Client: How does a binder grip a site made mostly of loops, where charged and polar groups surround a small hydrophobic patch? The target is a GAF domain-containing protein from a Thermoproteota archaeon.

Target sequence: MSIKRKFILTLKEIEKIVNTTNLDSRGKVKEILKFLRKNFEKYNWIGIYLLQGDKLFLYEYEGNRETQHKVISLDKGLCGLAAREKRIINVSDVSLNPYYLECFPETKSELVVPIFKDGIVIGEIDIDSYKLNAFDSNDEWFISKVANLISEII

Starting binder, an 85-residue minibinder: NREEEARRIQDFEKEMSEYYQKLKEEIRKYRKLLSPRGREKVWRRAEREIERQGRRYGVGEEYLRLFKKAYRKRLDKFYRELERQ

In silico complex, binder last:
């Protein structure tokens, strides 16, 4: 099975979670994050931050470790960079990136995808991987689709 | 445009990450690179490679300056880690 087909099948299951489960918005997000981690071993930690004023607040996460960054200022880290520049931030090696704010010592690469609603950034998906260069353009495309689905429930 | 620039920076960072992994292997293999003189030689080689790849990928000078600082900091941390072993 091609990786693109796996992404498409995963999106169909996420749509089911959004549309058919009897859960509140937070519960739906939690199930989506659990499913992402179940299907993609390289997604070692996944969090959703919501933008409120000039700060990003951790809304939900899945991973083996609790982050110390429950509130992130827009001028800090890769999450701040993604929100300010309103674009995907994909860093193949966080240890060499000048903007990186360390969340976990094991993290080697990071993908941050803004969540848009009506053209406005309302939050972002933040993914940490313990592998170098974990995210390619297919991951970017896929997580952007997930962000669109999450925007419907938050 | 900003998306094209971001892609060039991503490619540059991937290249420099691969170079960094090879550099760490070399430092582990050759004891002479642990001396103060060896460390300076390693940094000068890395700095030249950063500049070469920066030109190759068209990375802007301000980002390149920040990248060099981050790279040096990470390399110094690696040397400290080796000293604890």
């Amino acid at each position: 099975m091609s990786i693109k087909r796996k992404f498409i099948l995963t999106l169909k299951e996420i749509e089911k979670i959004v549309n058919t489960t009897n859960l509140d918005s937070r519960g739906k997000v939690k199930e989506i994050l659990k499913f992402l981690r179940k299907n993609f071993e390289k997604y070692n930690w996944i969090g959703i931050y919501l933008l409120q004023g000039d700060k990003l607040f951790l809304y939900e996460y899945e991973g083996n470790r609790e982050t110390q960054h429950k509130v992130i200022s827009l001028d800090k880290g890769l999450c701040g960079l993604a929100a300010r520049e309103k674009r995907i931030i994909n860093v193949s090696d966080v240890s060499l990136n000048p903007y990186y704010l360390e969340c976990f010592p094991e993290t080697k690469s990071e993908l941050v995808v803004p969540i848009f609603k009506d053209g406005i950034v309302i939050g972002e998906i933040d993914i940490d991987s313990y592998k170098l260069n974990a995210f390619d353009s297919n991951d970017e495309w896929f997580i952007s689709k997930v962000a669109n689905l999450i925007s419907e429930i938050i | 445009n900003r998306e094209e620039e971001a892609r060039r920076i991503q490619d540059f960072e991937k290249e420099m990450s691969e170079y960094y992994q090879k550099l760490k292997e070399e430092i582990r293999k050759y004891r002479k690179l642990l001396s103060p003189r060896g460390r300076e030689k390693v940094w000068r080689r890395a700095e030249r490679e950063i500049e070469r790849q920066g030109r190759r990928y068209g990375v802007g000078e301000e980002y390149l300056r920040l990248f060099k600082k981050a790279y040096r900091k990470r390399l110094d941390k690696f040397y400290r880690e080796l000293e604890r072993q």

Consultant: It has to cover the patch while finding partners for the polar groups. Here, binder helix 3 lies against target Leu96, Pro98 and Tyr99, while helix 1 runs past target Glu85, Asp93, Asn97 and Glu140. Every structure and binding verdict is computed, with no experiment behind it. The starting design is the first incumbent.

Client: Do p.Glu13Gln and p.Ala70Gly together weaken or strengthen binding?

Consultant: They greatly weaken predicted binding. In the incumbent, Glu13 on helix 1 hydrogen-bonds to target Asn97, and Ala70 on helix 3 rests against target Pro98. The mutant has no reliable pose. Glycine can destabilize a helix, but neither substitution is isolated.

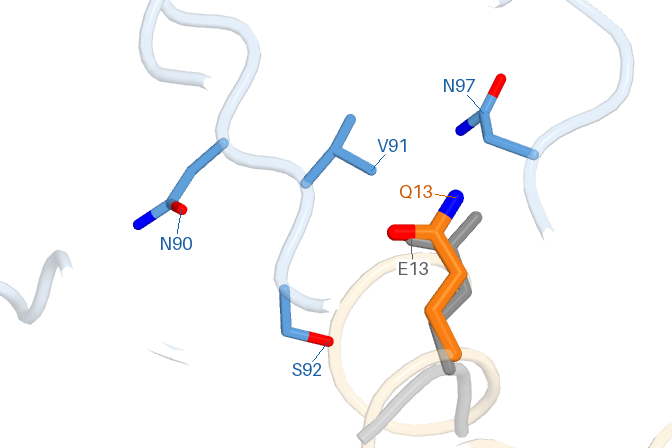
The p.Glu13Gln substitution beside target Asn90, Ser92 and Asn97, with the old side chain gray, the new one orange and target residues blue. Here and below, any dashes link polar atoms that lie close in one sampled model; the discussion ignores those that don't recur across predictions.

Client: How does p.Lys14Phe compare with the incumbent?

Consultant: It probably underperforms. This helix 1 position keeps its backbone hydrogen bond to target Ser92 and its contact with Asn133, and the ring adds packing against Ser92. Binder Arg2, however, loses packing against target Glu85. A bulky hydrophobe may suit these polar neighbors poorly.

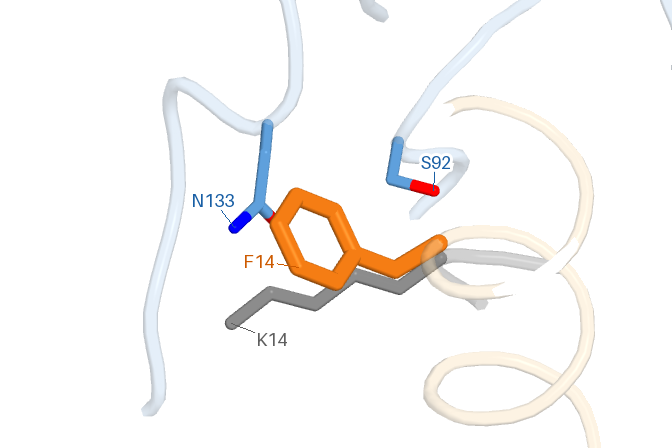
The p.Lys14Phe substitution with target Ser92 and Asn133.

Client: Claim: p.Lys14Thr makes a better binder. Agree or disagree?

Consultant: Disagree; it is predicted to be about equal. Threonine trades the contact with target Asn133 for an added hydrogen bond to Ser92, while binder Arg2 loses some hold on target Glu85. Lysine's charge seems dispensable, though the incumbent stays.

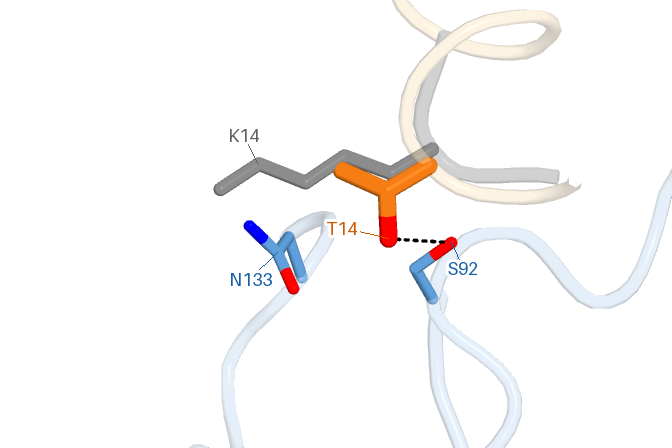
The p.Lys14Thr substitution near target Ser92 and Asn133.

Client: Does p.Glu13Phe weaken or strengthen binding?

Consultant: It sharply weakens modelled binding. Phenylalanine cannot reproduce glutamate's hydrogen bond to target Asn97, and no convincing pose emerges. The ring may crowd the target loop.

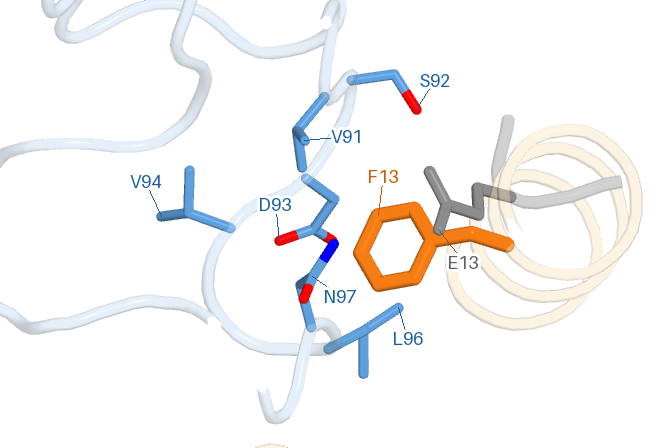
The p.Glu13Phe substitution beside target Val91, Ser92 and Asn97.

Client: Evaluate p.Phe67His.

Consultant: It probably outperforms the incumbent, and replaces it. On helix 3, phenylalanine packs against target Leu96, whereas the smaller, more polar histidine only grazes Leu96 and Pro98. Binder Arg2 also loses its packing and backbone hydrogen bond with target Glu85. These contacts don't explain the gain.

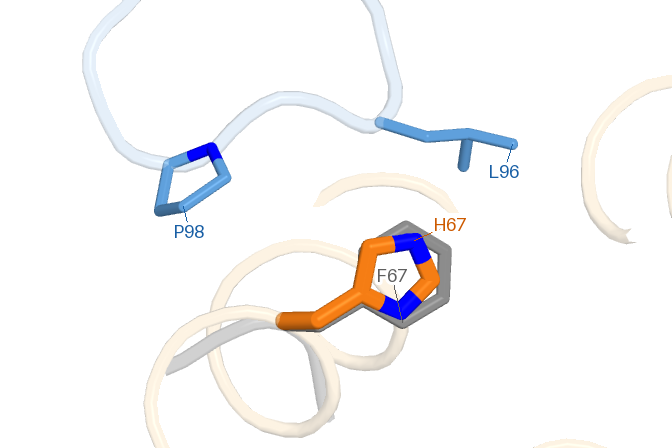
The p.Phe67His substitution with target Leu96 and Pro98.

Client: Is it fair to claim that p.Tyr19Arg binds better?

Consultant: No, the prediction is about equal, so it isn't kept. Neither side chain at this helix 1 position steadily touches the target. Binder His67 gains packing and a hydrogen bond to target Leu96's backbone, while binder Gln10 loses its hydrogen bond to target Glu140.

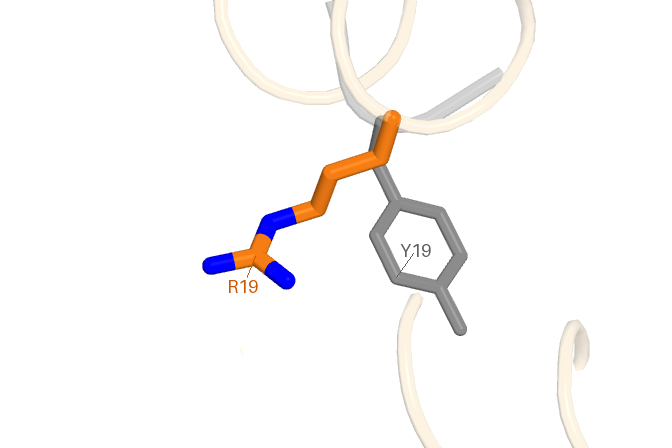
The p.Tyr19Arg substitution, with no target residue close enough to draw.

Client: Is binding weaker or stronger with p.Gln10Thr and p.His67Arg?

Consultant: Far weaker in the prediction, with no trustworthy pose. Gln10 on helix 1 normally lies against target Asn90 and hydrogen-bonds to Glu140. Threonine may be too short for that, or arginine may fit poorly beside target Leu96 and Pro98.

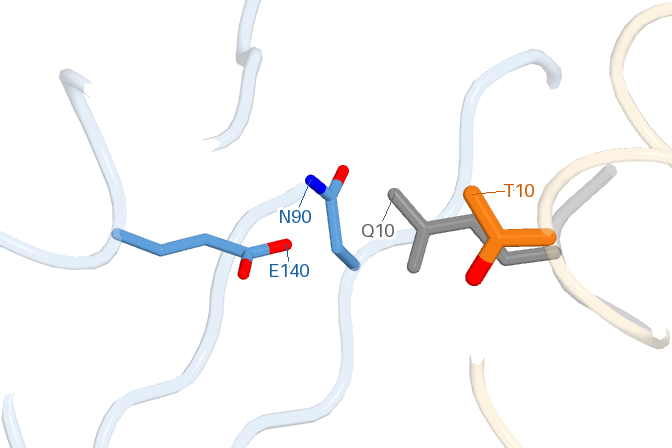
The p.Gln10Thr substitution near target Asn90 and Glu140, with the mutant overlaid on the incumbent's pose.

Client: How do p.Arg7Gln and p.Gln21Met fare together?

Consultant: They probably underperform by a wide margin. Both sit on helix 1. Neutral glutamine loses Arg7's salt bridge to target Glu140, and binder Arg2's bridge to target Glu85 also disappears. Methionine, like Gln21, lies against target Leu132.

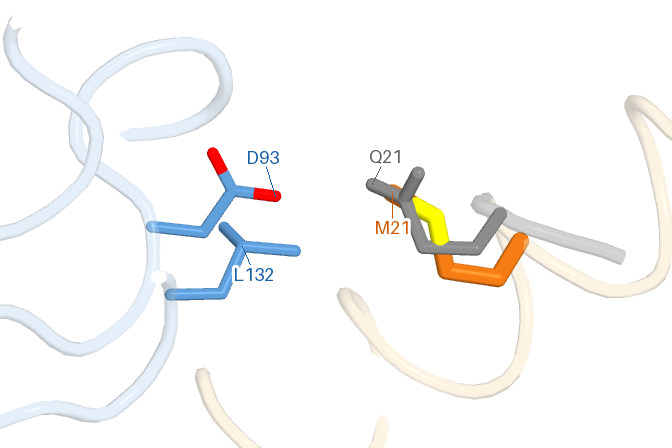
The p.Gln21Met substitution in the double mutant, with target Asp93 and Leu132.

Client: Would you agree that p.Gln21Met alone improves on the incumbent?

Consultant: No, it is expected to bind worse. The contact with target Leu132 persists, so the contacts leave this unexplained. The double mutant's larger drop suggests that p.Arg7Gln carries its own cost.

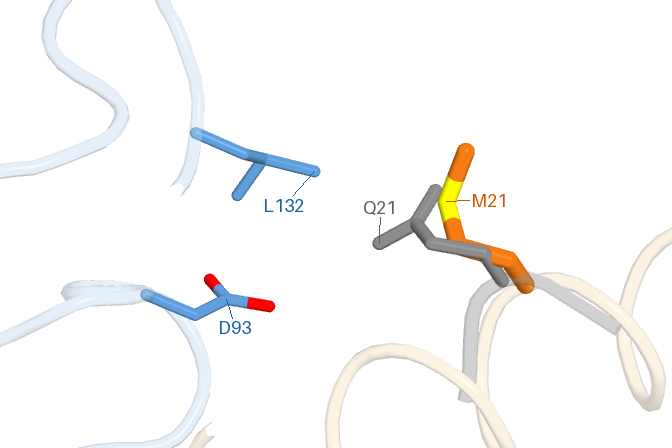
The p.Gln21Met substitution alone, with target Asp93 and Leu132.

Client: Do p.Arg2Met and p.Lys14Leu weaken or strengthen binding?

Consultant: They weaken it, as modelled. Methionine at the start of helix 1 removes a like charge near target Arg87, but forfeits the salt bridge to Glu85. Leucine keeps lysine's contact with target Asn133. Either the lost bridge or a hydrophobe at position 14 could be responsible.

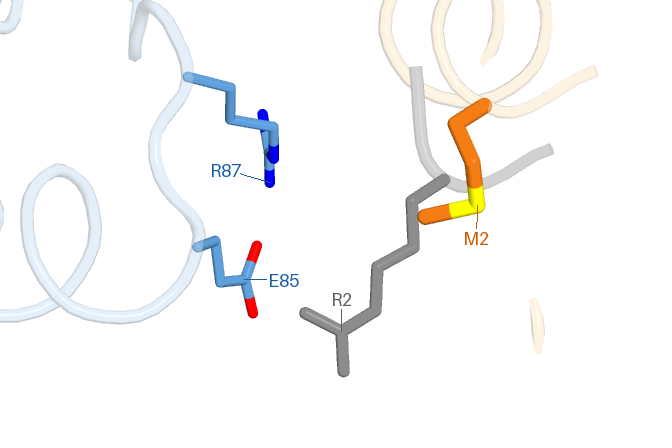
The p.Arg2Met substitution with target Glu85 and Arg87.

Client: Assess p.Glu3Met with p.Leu66Val.

Consultant: The mutant probably falls far short. On helix 1, Glu3's faint contact with target Arg87 vanishes. On helix 3, the shorter valine keeps target Pro98 but misses Tyr99. The Arg2 salt bridge to target Glu85 and the Gln10 hydrogen bond to target Glu140 also go, so the loss looks widespread.

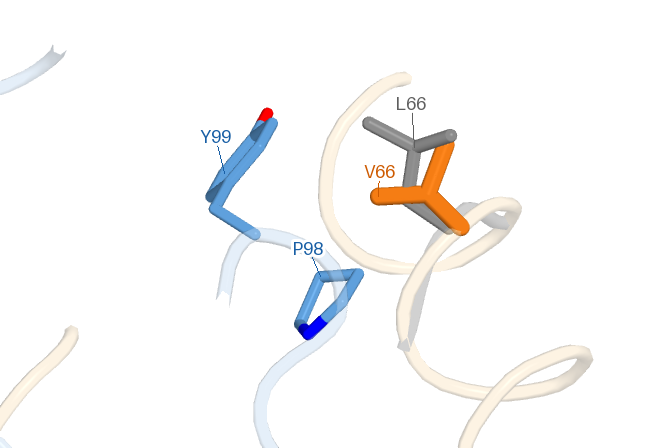
The p.Leu66Val substitution with target Pro98 and Tyr99.

Client: Claim: p.Glu13Phe with p.Arg74Lys binds better. Agree?

Consultant: Disagree; predicted binding is much worse, without a dependable pose. In the incumbent, Glu13 bonds to target Asn97, and Arg74 on helix 3 lies across target Ser95 and Leu96. Phe13 alone also loses the pose, so this says little about lysine.

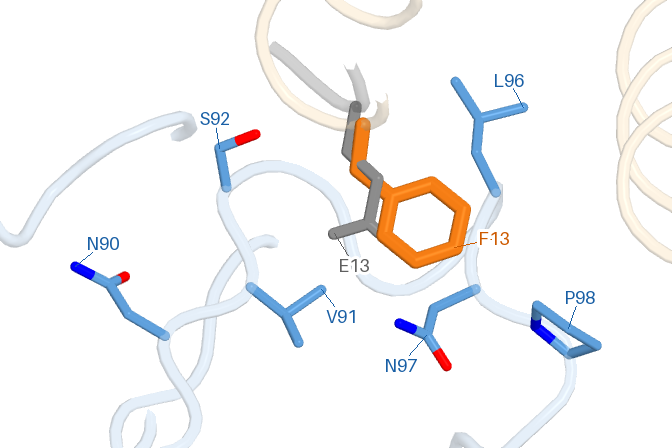
The p.Glu13Phe substitution in the double mutant, near target Val91, Asn97 and Pro98.

Client: Which way do p.Arg7Met and p.Ser17Pro move binding?

Consultant: Steeply down in the prediction, leaving no credible pose. Methionine cannot form Arg7's salt bridge to target Glu140. Proline lacks the hydroxyl of Ser17, which hydrogen-bonds to target Asp93, and may kink helix 1. Either could suffice.

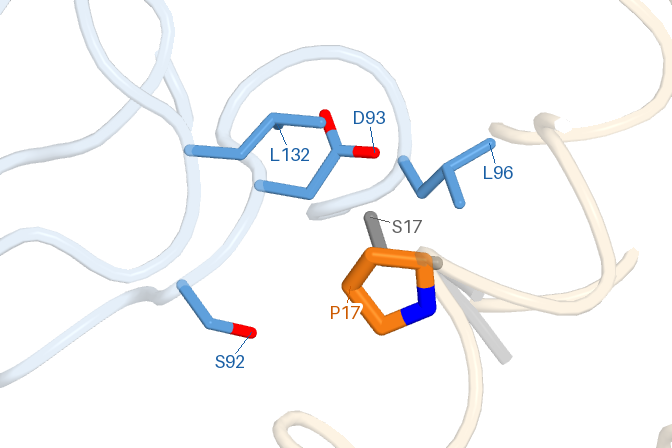
The p.Ser17Pro substitution near target Ser92, Asp93 and Leu96, with the mutant overlaid on the incumbent's pose.

Client: Weigh p.Arg2Tyr and p.Tyr63Val against the incumbent.

Consultant: They probably underperform. Tyr2 replaces the salt bridge to target Glu85 with a hydrogen bond and leans on Arg87. On helix 3, valine gives up Tyr63's packing against target Pro98 and Tyr99. Binder Leu66 loses Tyr99 too, though binder His67 settles against Pro98. The two substitutions' effects can't be separated.

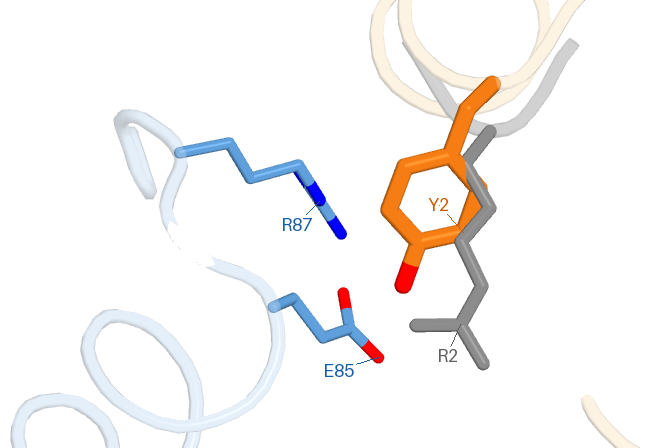
The p.Arg2Tyr substitution with target Glu85 and Arg87.

Client: Suppose I claim that p.Arg74Ser binds better?

Consultant: The prediction agrees, and this becomes the incumbent. Serine keeps the contact with target Ser95 and gives up Leu96. Removing a long, charged side chain beside that hydrophobic residue may ease the fit.

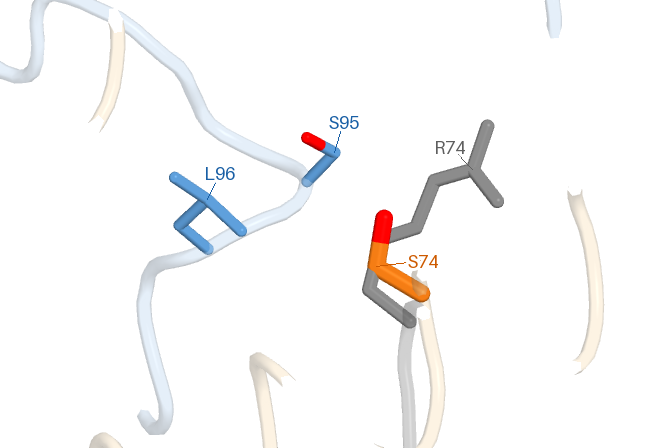
The p.Arg74Ser substitution with target Ser95 and Leu96.

Client: Do p.Glu13Gly and p.Tyr19Arg weaken or strengthen binding?

Consultant: They strengthen predicted binding, and both carry forward. Glycine loses the hydrogen bond to target Asn97, Arg19 makes no steady contact, and binder Lys14 gains packing against target Ser92. Arg19 alone is neutral in an earlier background, which points tentatively to glycine. Space at position 13 may matter more than that bond, consistent with phenylalanine's result.

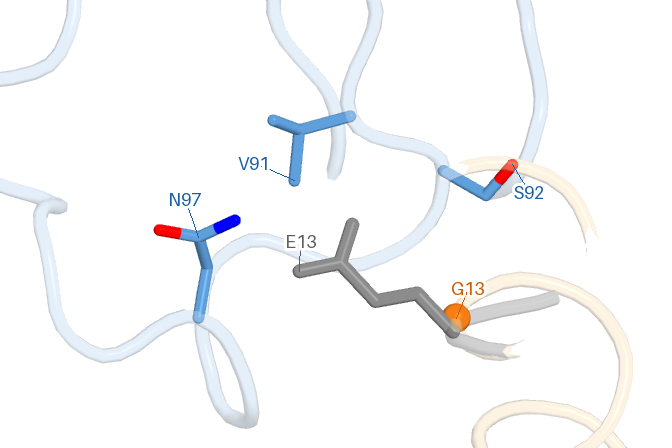
The p.Glu13Gly substitution near target Val91, Ser92 and Asn97.

Client: Evaluate p.Tyr63Ile.

Consultant: It probably matches the incumbent, which stays. Isoleucine loses tyrosine's contacts with target Pro98 and Tyr99, while binder His67 shifts from target Leu96 to Pro98. The aromatic ring appears optional in this background.

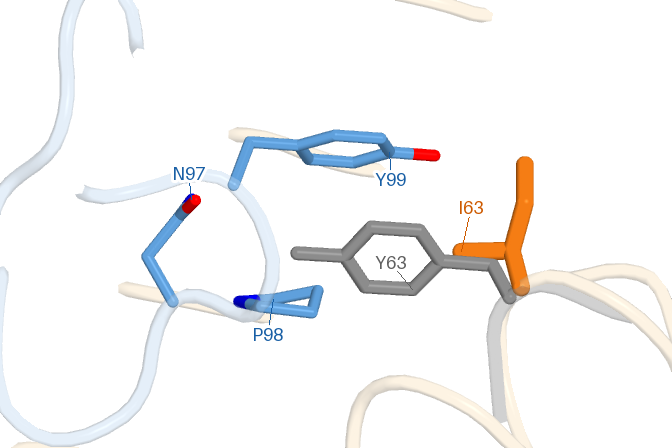
The p.Tyr63Ile substitution near target Asn97, Pro98 and Tyr99.

Client: Claim: p.Ala70Val is the better binder. Agree or disagree?

Consultant: Disagree; it is modelled as about equal and isn't kept. The larger valine adds target Asn97 to alanine's contacts with Leu96 and Pro98, and binder Ser74 gains a hydrogen bond to target Ser95's backbone. The extra contact brings no clear predicted benefit.

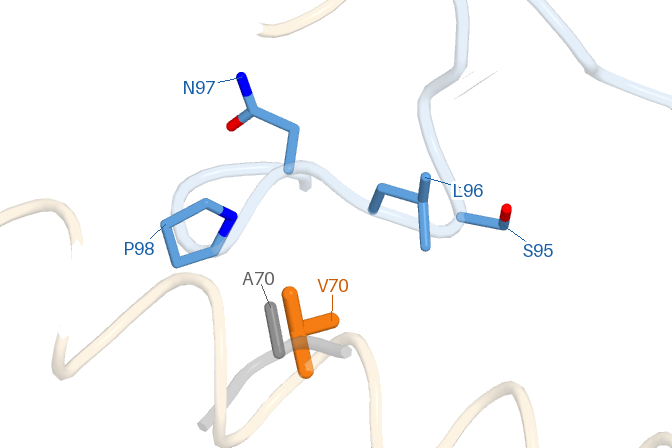
The p.Ala70Val substitution with target Leu96, Asn97 and Pro98.

Client: Which design is best overall?

Consultant: The one carrying p.Glu13Gly, p.Tyr19Arg, p.Phe67His and p.Arg74Ser. It has a confidently modelled interface and is predicted to bind far better than the start.

Final sequence: NREEEARRIQDFGKEMSERYQKLKEEIRKYRKLLSPRGREKVWRRAEREIERQGRRYGVGEEYLRLHKKAYRKSLDKFYRELERQ

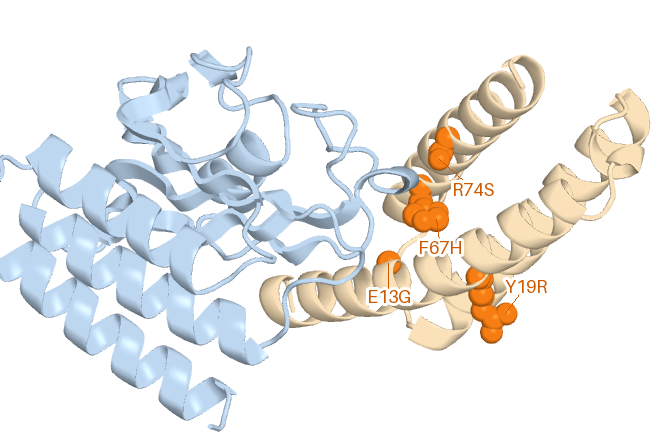
The whole final complex, with the target pale blue, the binder pale orange and side chains that differ from the start as orange spheres.

Client: So what does this target want from a binder?

Consultant: The predictions favor nonpolar contact around target Leu96, Pro98 and Tyr99, supplied by binder Tyr20, Tyr63, Leu66, His67, Ala70 and Tyr71. Bigger isn't necessarily better: they prefer histidine to phenylalanine at 67, serine to arginine at 74 and, tentatively, glycine at 13. Isoleucine at 63 and valine at 70 are tolerated.

Around that patch, they favor polar partners. Binder Arg2 and Lys77 form salt bridges to target Glu85 and Glu102, while binder Gln10 and Ser17 hydrogen-bond to target Glu140 and Asp93. They also favor keeping Gln21 by target Leu132, lysine or threonine at 14, and probably Arg7, although its bridge isn't among the final contacts.

They disfavor phenylalanine at 13 or 14 and methionine at 21. On the weaker evidence of paired substitutions, they also argue against removing the charge at 2, shortening Leu66 or putting proline in helix 1.